User: Which surface of the Bacillaceae DUF2268 domain-containing protein does this nanobody cover?

Target: MKVSIAHEYHHSVWTEEYFDPEEPVTVLDNLIFEGKAVMFEKLVYPDYSYIPINRSHILTFWEMIEDDLYKADLERSLEIITGAGNLPYLYGYSEGYKMVESYLNKHPNLTPEEWLGISEDVIFEEGDYLSNY

Starting nanobody: EVQLVESGGGLVQAGGSLRLSCAASGFTPPYPRRYWYRQAPGKEREWVAAIRSKGYTFYADSVKGRFTISRDNSKNTVYLQMNSLKPEDTAVYYCNVKDGPPGVIWQSYWGQGTQVTVSS

Modelled complex:
């Protein structure tokens, strides 16, 4: 309950601060948006977070979504996030979280206020997440 | 010090073309997101185009098919090729960067703008 509120609070803060309705939102943007929310949730409520993080990096699932990352496609984003079709349950939440984690491991002194505002491109590329695949 | 300097504006007849440039200095990469905005007199500034990581580009509906954003990383310069110009494209055009280095408070950096005037 408090964990879900923290997750949704992040969504509200992010939307007010960074959303531009004219700018396209890609699949990667949506994955990292949710990954930031899950990271924030786990930092605020470490004992109560219910989003499972799969620590495996399975190439066959990654190949199902890799070519979609830079498409502006909300429906595809939701499919990937929730794990529709042949994707694992909550696949995109887990991948998005690991993208953010990969970046933060390289920048351990950043506060939530700082990393919530870092762009998806920077998080993905400077975090070197693709090296896992 | 981060500086963005737009150039290439001017007066052009409807149907004509202009190429805008945005030279950046004082940048320490990575700033993968680069933008063009424009502001007509009495109107709010509006987004025109973006170039993102890996060279992906995005455009406002009003300019799609007519404008092309590109960049030359060796010159730290972003371009806006504007074709089939219309009087409605008359505005001051601004380039923009919206990222910061890791661990720095985010800022939006703007150039001073370049005037584009399209006569009928």

Reply: It covers a largely acidic surface, including target E23, D29, E120 and D121, beside a patch formed by target P24, T26 and Y70. Binder R33 and R52 supply salt bridges, while W47, Y56 and F58 lie against the patch. Every structure and binding effect described here is computed, not measured. Numbering is sequential along each chain, without an antibody scheme.

User: What does I105P do in CDR3?

Reply: Predicted binding is greatly improved, making this variant the running best. Isoleucine has no stable partner, whereas proline rests against target E114 and G117. Nearby, the backbones of binder G103 and W106 gain hydrogen bonds to target Y103 and G117, respectively. Proline's ring restricts the backbone and may hold the loop in a suitable shape.

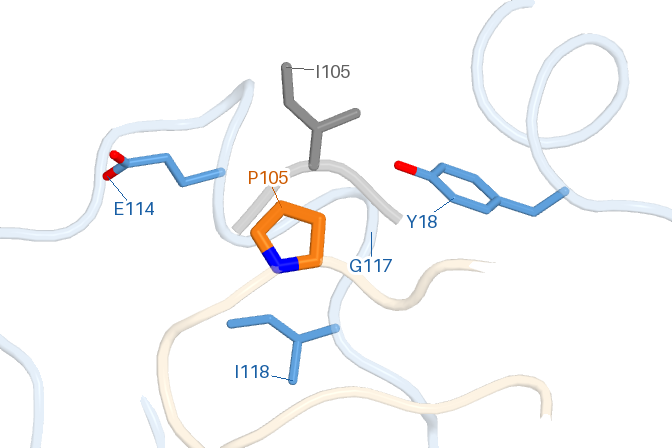
I105P near target E114 and G117, with the old side chain gray, the new one orange and target residues blue. Each close-up shows one of several predicted models, with close polar atoms joined by dashes; the description keeps to bonds found in a majority of the models.

User: And K54Y in CDR2?

Reply: It sharply reduces predicted binding, so K54 stays. Lysine lies against target Y70, while tyrosine reaches target D121, V122, E125 and E126. The pose shifts, and binder P32 and R33 lose their packing against target D121, which may outweigh the new contacts.

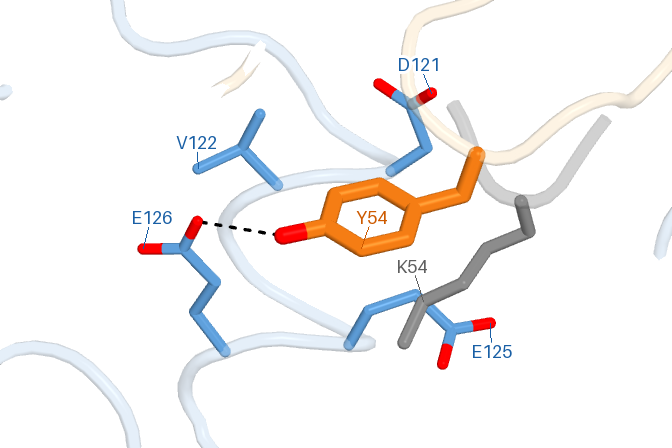
K54Y near target D121, V122, E125 and E126, with the old binder laid onto the new pose.

User: What about V104K in CDR3?

Reply: Predicted binding is much reduced, and the variant is dropped. Valine only grazes target I118, and lysine only grazes target E114. The cost may be indirect, since binder D99 loses its hydrogen bond to target S119 and binder K98 its packing against target E23.

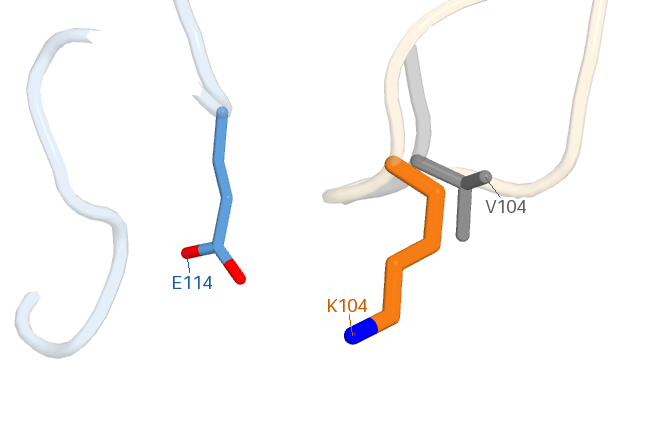
V104K beside target E114.

User: How does D99G+G103R fare?

Reply: The pair greatly reduces predicted binding and is not kept. In the running best, binder D99 hydrogen-bonds to target S119, and the binder G103 backbone to target Y103. The variant has no reliable placement, so its contacts are unknown, and neither replacement can be blamed alone.

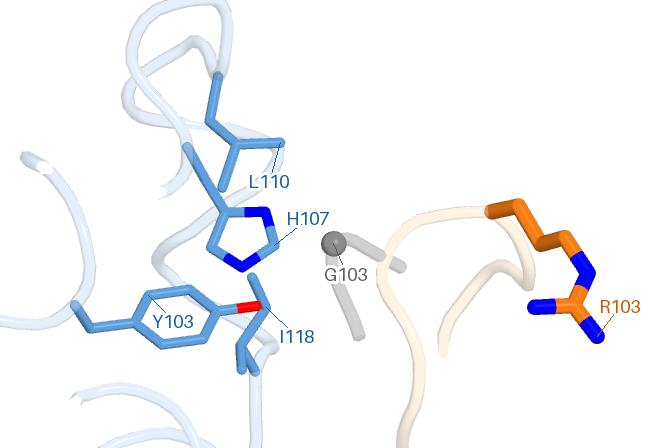
G103R laid onto the earlier pose, near target Y103, H107, L110 and I118.

User: What happens with P101I?

Reply: Predicted binding falls steeply, so P101 stays. Neither side chain holds a steady contact with the target. Elsewhere, a hydrogen bond to target E23 passes from binder Y37 to Y35, and binder K98 gains a salt bridge to target D20. These contacts do not explain the loss.

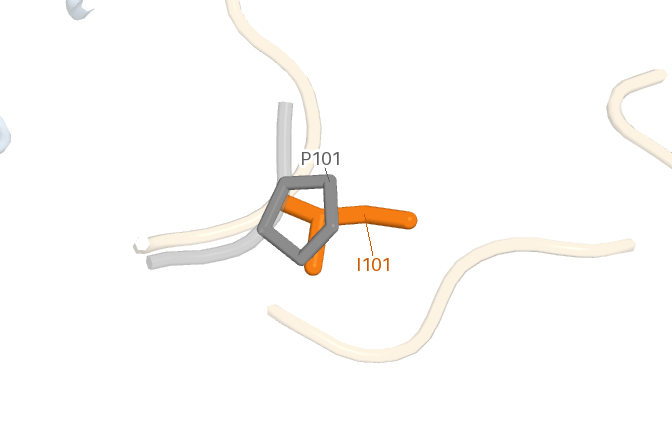
P101I, with no target residue close enough to draw.

User: And D99I+P105N?

Reply: There is a large reduction in predicted binding, and the running best stands. The pair removes both the aspartate that bonds to target S119 and the proline against target E114 and G117. Either loss could matter, but no dependable pose emerges to show new contacts.

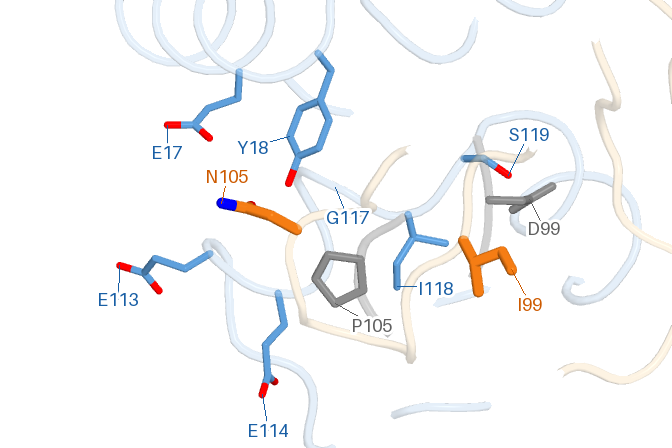
D99I+P105N laid onto the earlier pose, near target E114, G117 and S119.

User: What does R52F+S53L+F58Y do in CDR2?

Reply: Predicted binding is improved, and all three join I105P in the running best. As the pose shifts, binder position 52 trades salt bridges with target D29 and D121 for packing against P24 and T26, whose nonpolar parts suit an aromatic ring. Binder L53 loses serine's side-chain hydrogen bonds to target D121 and E125 but lies against both. Binder Y58 still covers target P24 and T26 and adds a hydrogen bond to the target Y70 backbone. The credit belongs to the set.

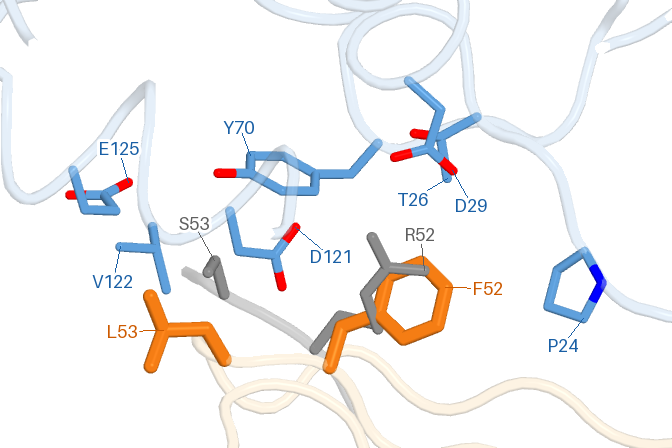
R52F+S53L near target P24, T26, D29, D121 and E125.

User: What about Y35G in CDR1?

Reply: It reduces predicted binding severely, so Y35 remains. The tyrosine lies against target E23, and the glycine variant cannot be placed with confidence. Removing the ring may leave a gap or loosen the binder's own structure.

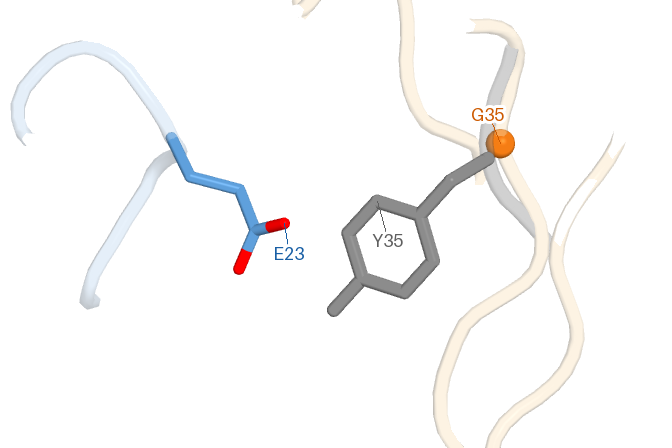
Y35G laid onto the earlier pose, beside target E23.

User: How does Y58R turn out?

Reply: Predicted binding is far weaker, and Y58 is retained. Tyrosine both covers target P24 and T26 and bonds to the Y70 backbone. Arginine yields no trustworthy pose, perhaps because a flexible, charged chain suits this uncharged patch poorly.

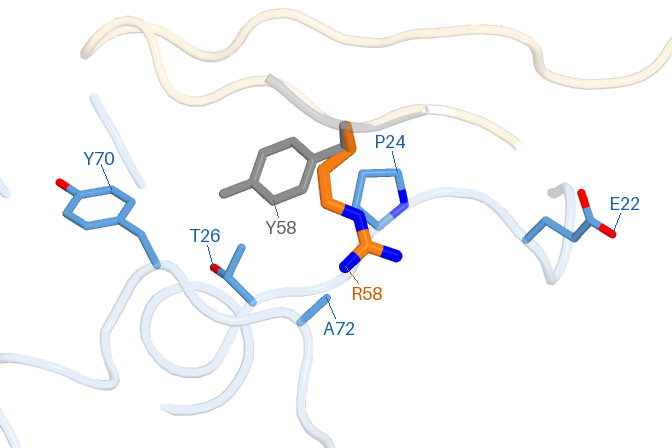
Y58R laid onto the earlier pose, near target P24, T26 and Y70.

User: And Y56R+Y58F?

Reply: Together they greatly reduce predicted binding, and neither is kept. The binder gives up the Y56 ring that touches target Y70 and the Y58 hydroxyl that can bond to its backbone. Losing both holds on one residue is a plausible cause, though the variant's placement is uncertain.

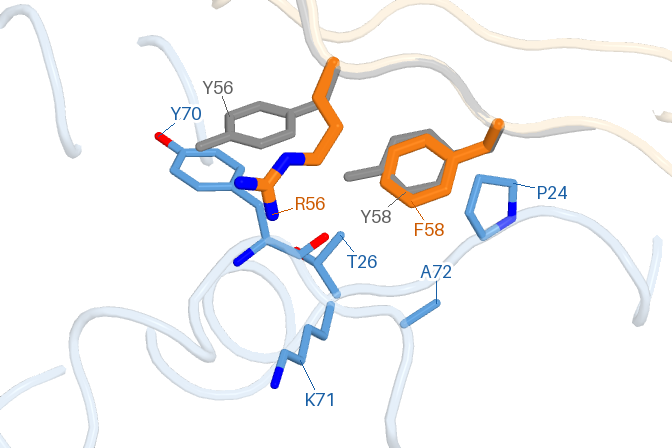
Y56R+Y58F laid onto the earlier pose, near target P24, T26, Y70 and A72.

User: What comes of K54H+V104K?

Reply: This variant improves predicted binding and becomes the running best. Binder K54 lies against target E125, whereas histidine hydrogen-bonds to it and also touches target Y70. Binder position 104 stays marginal, brushing target I118 instead of E114. The pose shifts, bringing binder Y58 against target A72, while binder R33 loses its bridge to target E120. V104K alone is unfavorable in an earlier design, which hints that histidine helps, but no variant isolates it.

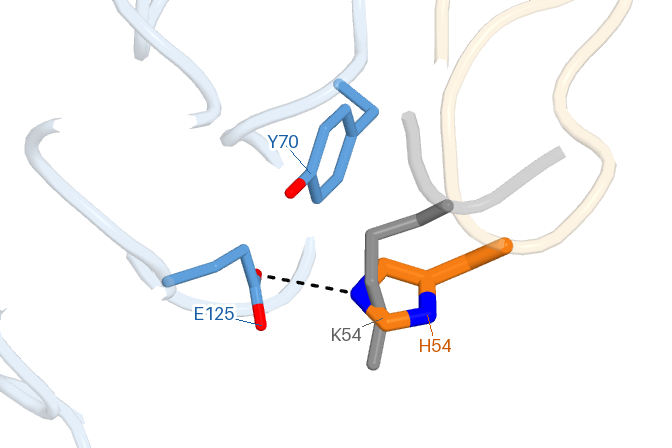
K54H near target Y70 and E125.

User: What does Y58V do?

Reply: Predicted binding is strongly reduced, so tyrosine stays. Binder Y58 now spans target P24, T26 and A72 while bonding to the Y70 backbone. Valine gives no reliable pose; it has no hydroxyl and is probably too short to cover that patch.

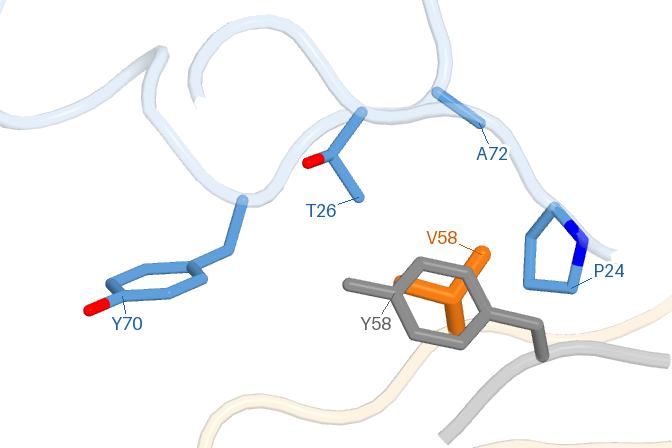
Y58V near target P24, T26, Y70 and A72.

User: How about F52M+P105Q?

Reply: A large drop in predicted binding rules the pair out. Flexible chains replace the binder rings resting on target P24 and T26 and on target G117. Lost shape complementarity could be responsible, but the new contacts are uncertain and the two effects cannot be separated.

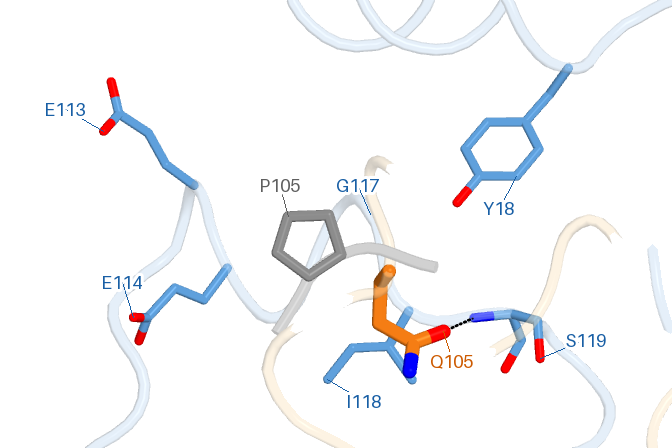
P105Q near target Y18, E114, G117 and I118.

User: What does P101I do in the present running best?

Reply: Here predicted binding is improved, and the replacement is carried forward. Proline has no steady partner, and isoleucine just brushes target V122. Binder K98 switches its salt bridge from target E23 to E120, while binder P105 and W106 gain packing against target E114 and G117. The same replacement is strongly unfavorable earlier, so its effect seems to depend on how the other residues position CDR3.

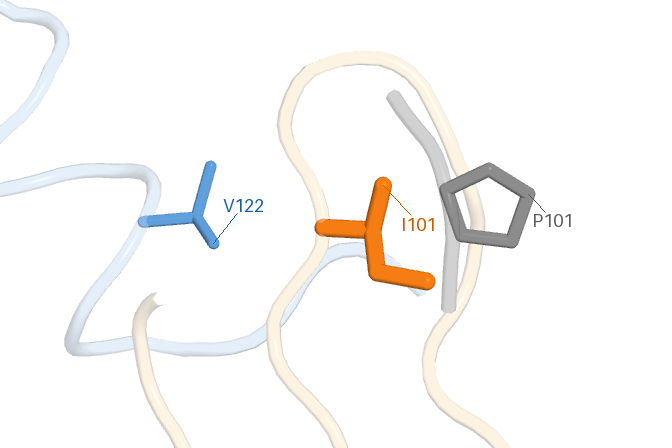
P101I beside target V122.

User: And R33K+H54R?

Reply: Predicted binding is reduced, leaving the running best in place. Binder K33 keeps the bridge to target D29 but exchanges D121 for E120. Binder R54 still touches target Y70 and forms a salt bridge with E125 in place of a hydrogen bond. The pose shifts, and binder Y31 loses its contacts with target V122, E125 and E126, which may cost more than binder P30 gains there.

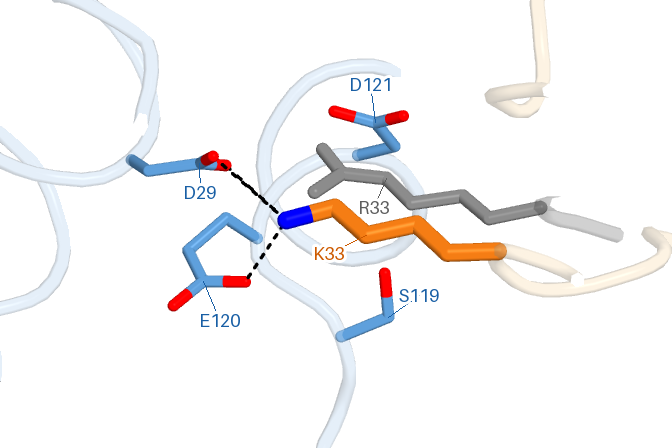
R33K near target D29, S119, E120 and D121.

User: What about F52V+Y58F+I101V?

Reply: The combination reduces predicted binding greatly and is discarded. It shrinks the side chain over target P24 and T26, removes the hydroxyl facing target Y70 and shortens the residue near target V122. With no dependable pose, the share of each is unknown.

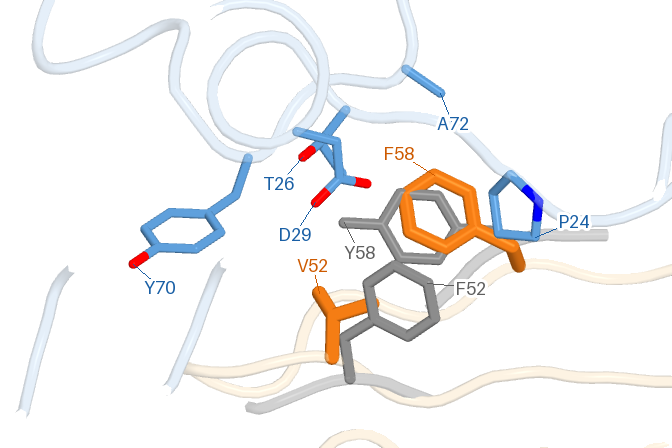
F52V+Y58F near target P24, T26, Y70 and A72.

User: Which design is best overall?

Reply: It carries R52F+S53L+K54H+F58Y+P101I+V104K+I105P. Its predicted binding is greatly improved over the start, and its interface is modelled with confidence.

Final nanobody: EVQLVESGGGLVQAGGSLRLSCAASGFTPPYPRRYWYRQAPGKEREWVAAIFLHGYTYYADSVKGRFTISRDNSKNTVYLQMNSLKPEDTAVYYCNVKDGIPGKPWQSYWGQGTQVTVSS

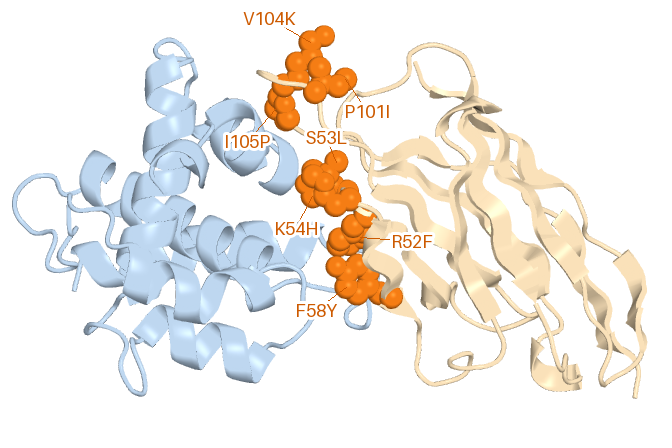
The final complex, with the target pale blue, the binder pale orange and side chains that differ from the start as orange spheres.

User: What does this target want from a binder?

Reply: The predictions favor aromatic rings over target P24, T26, Y70 and A72, supplied by binder F52, Y56 and Y58, with Y58 also bonding to the backbone. Binder Y35, Y37 and W47 cover the loop around target E23.

On the acidic helices, they favor well-placed partners: binder R33 for target D29 and D121, binder K98 for target E120, and binder Y31, L53 and H54 around target E125. In CDR3, they favor proline at 105, with W106 bonding backbone to backbone with target G117.

They disfavor stripping the ring from binder position 35, arginine or valine at 58, and tyrosine at 54 in the design where it is tried. Extra positive charge is no dependable gain despite the acidic surface, and replacements at binder 101 and 104 need judging within the design that carries them.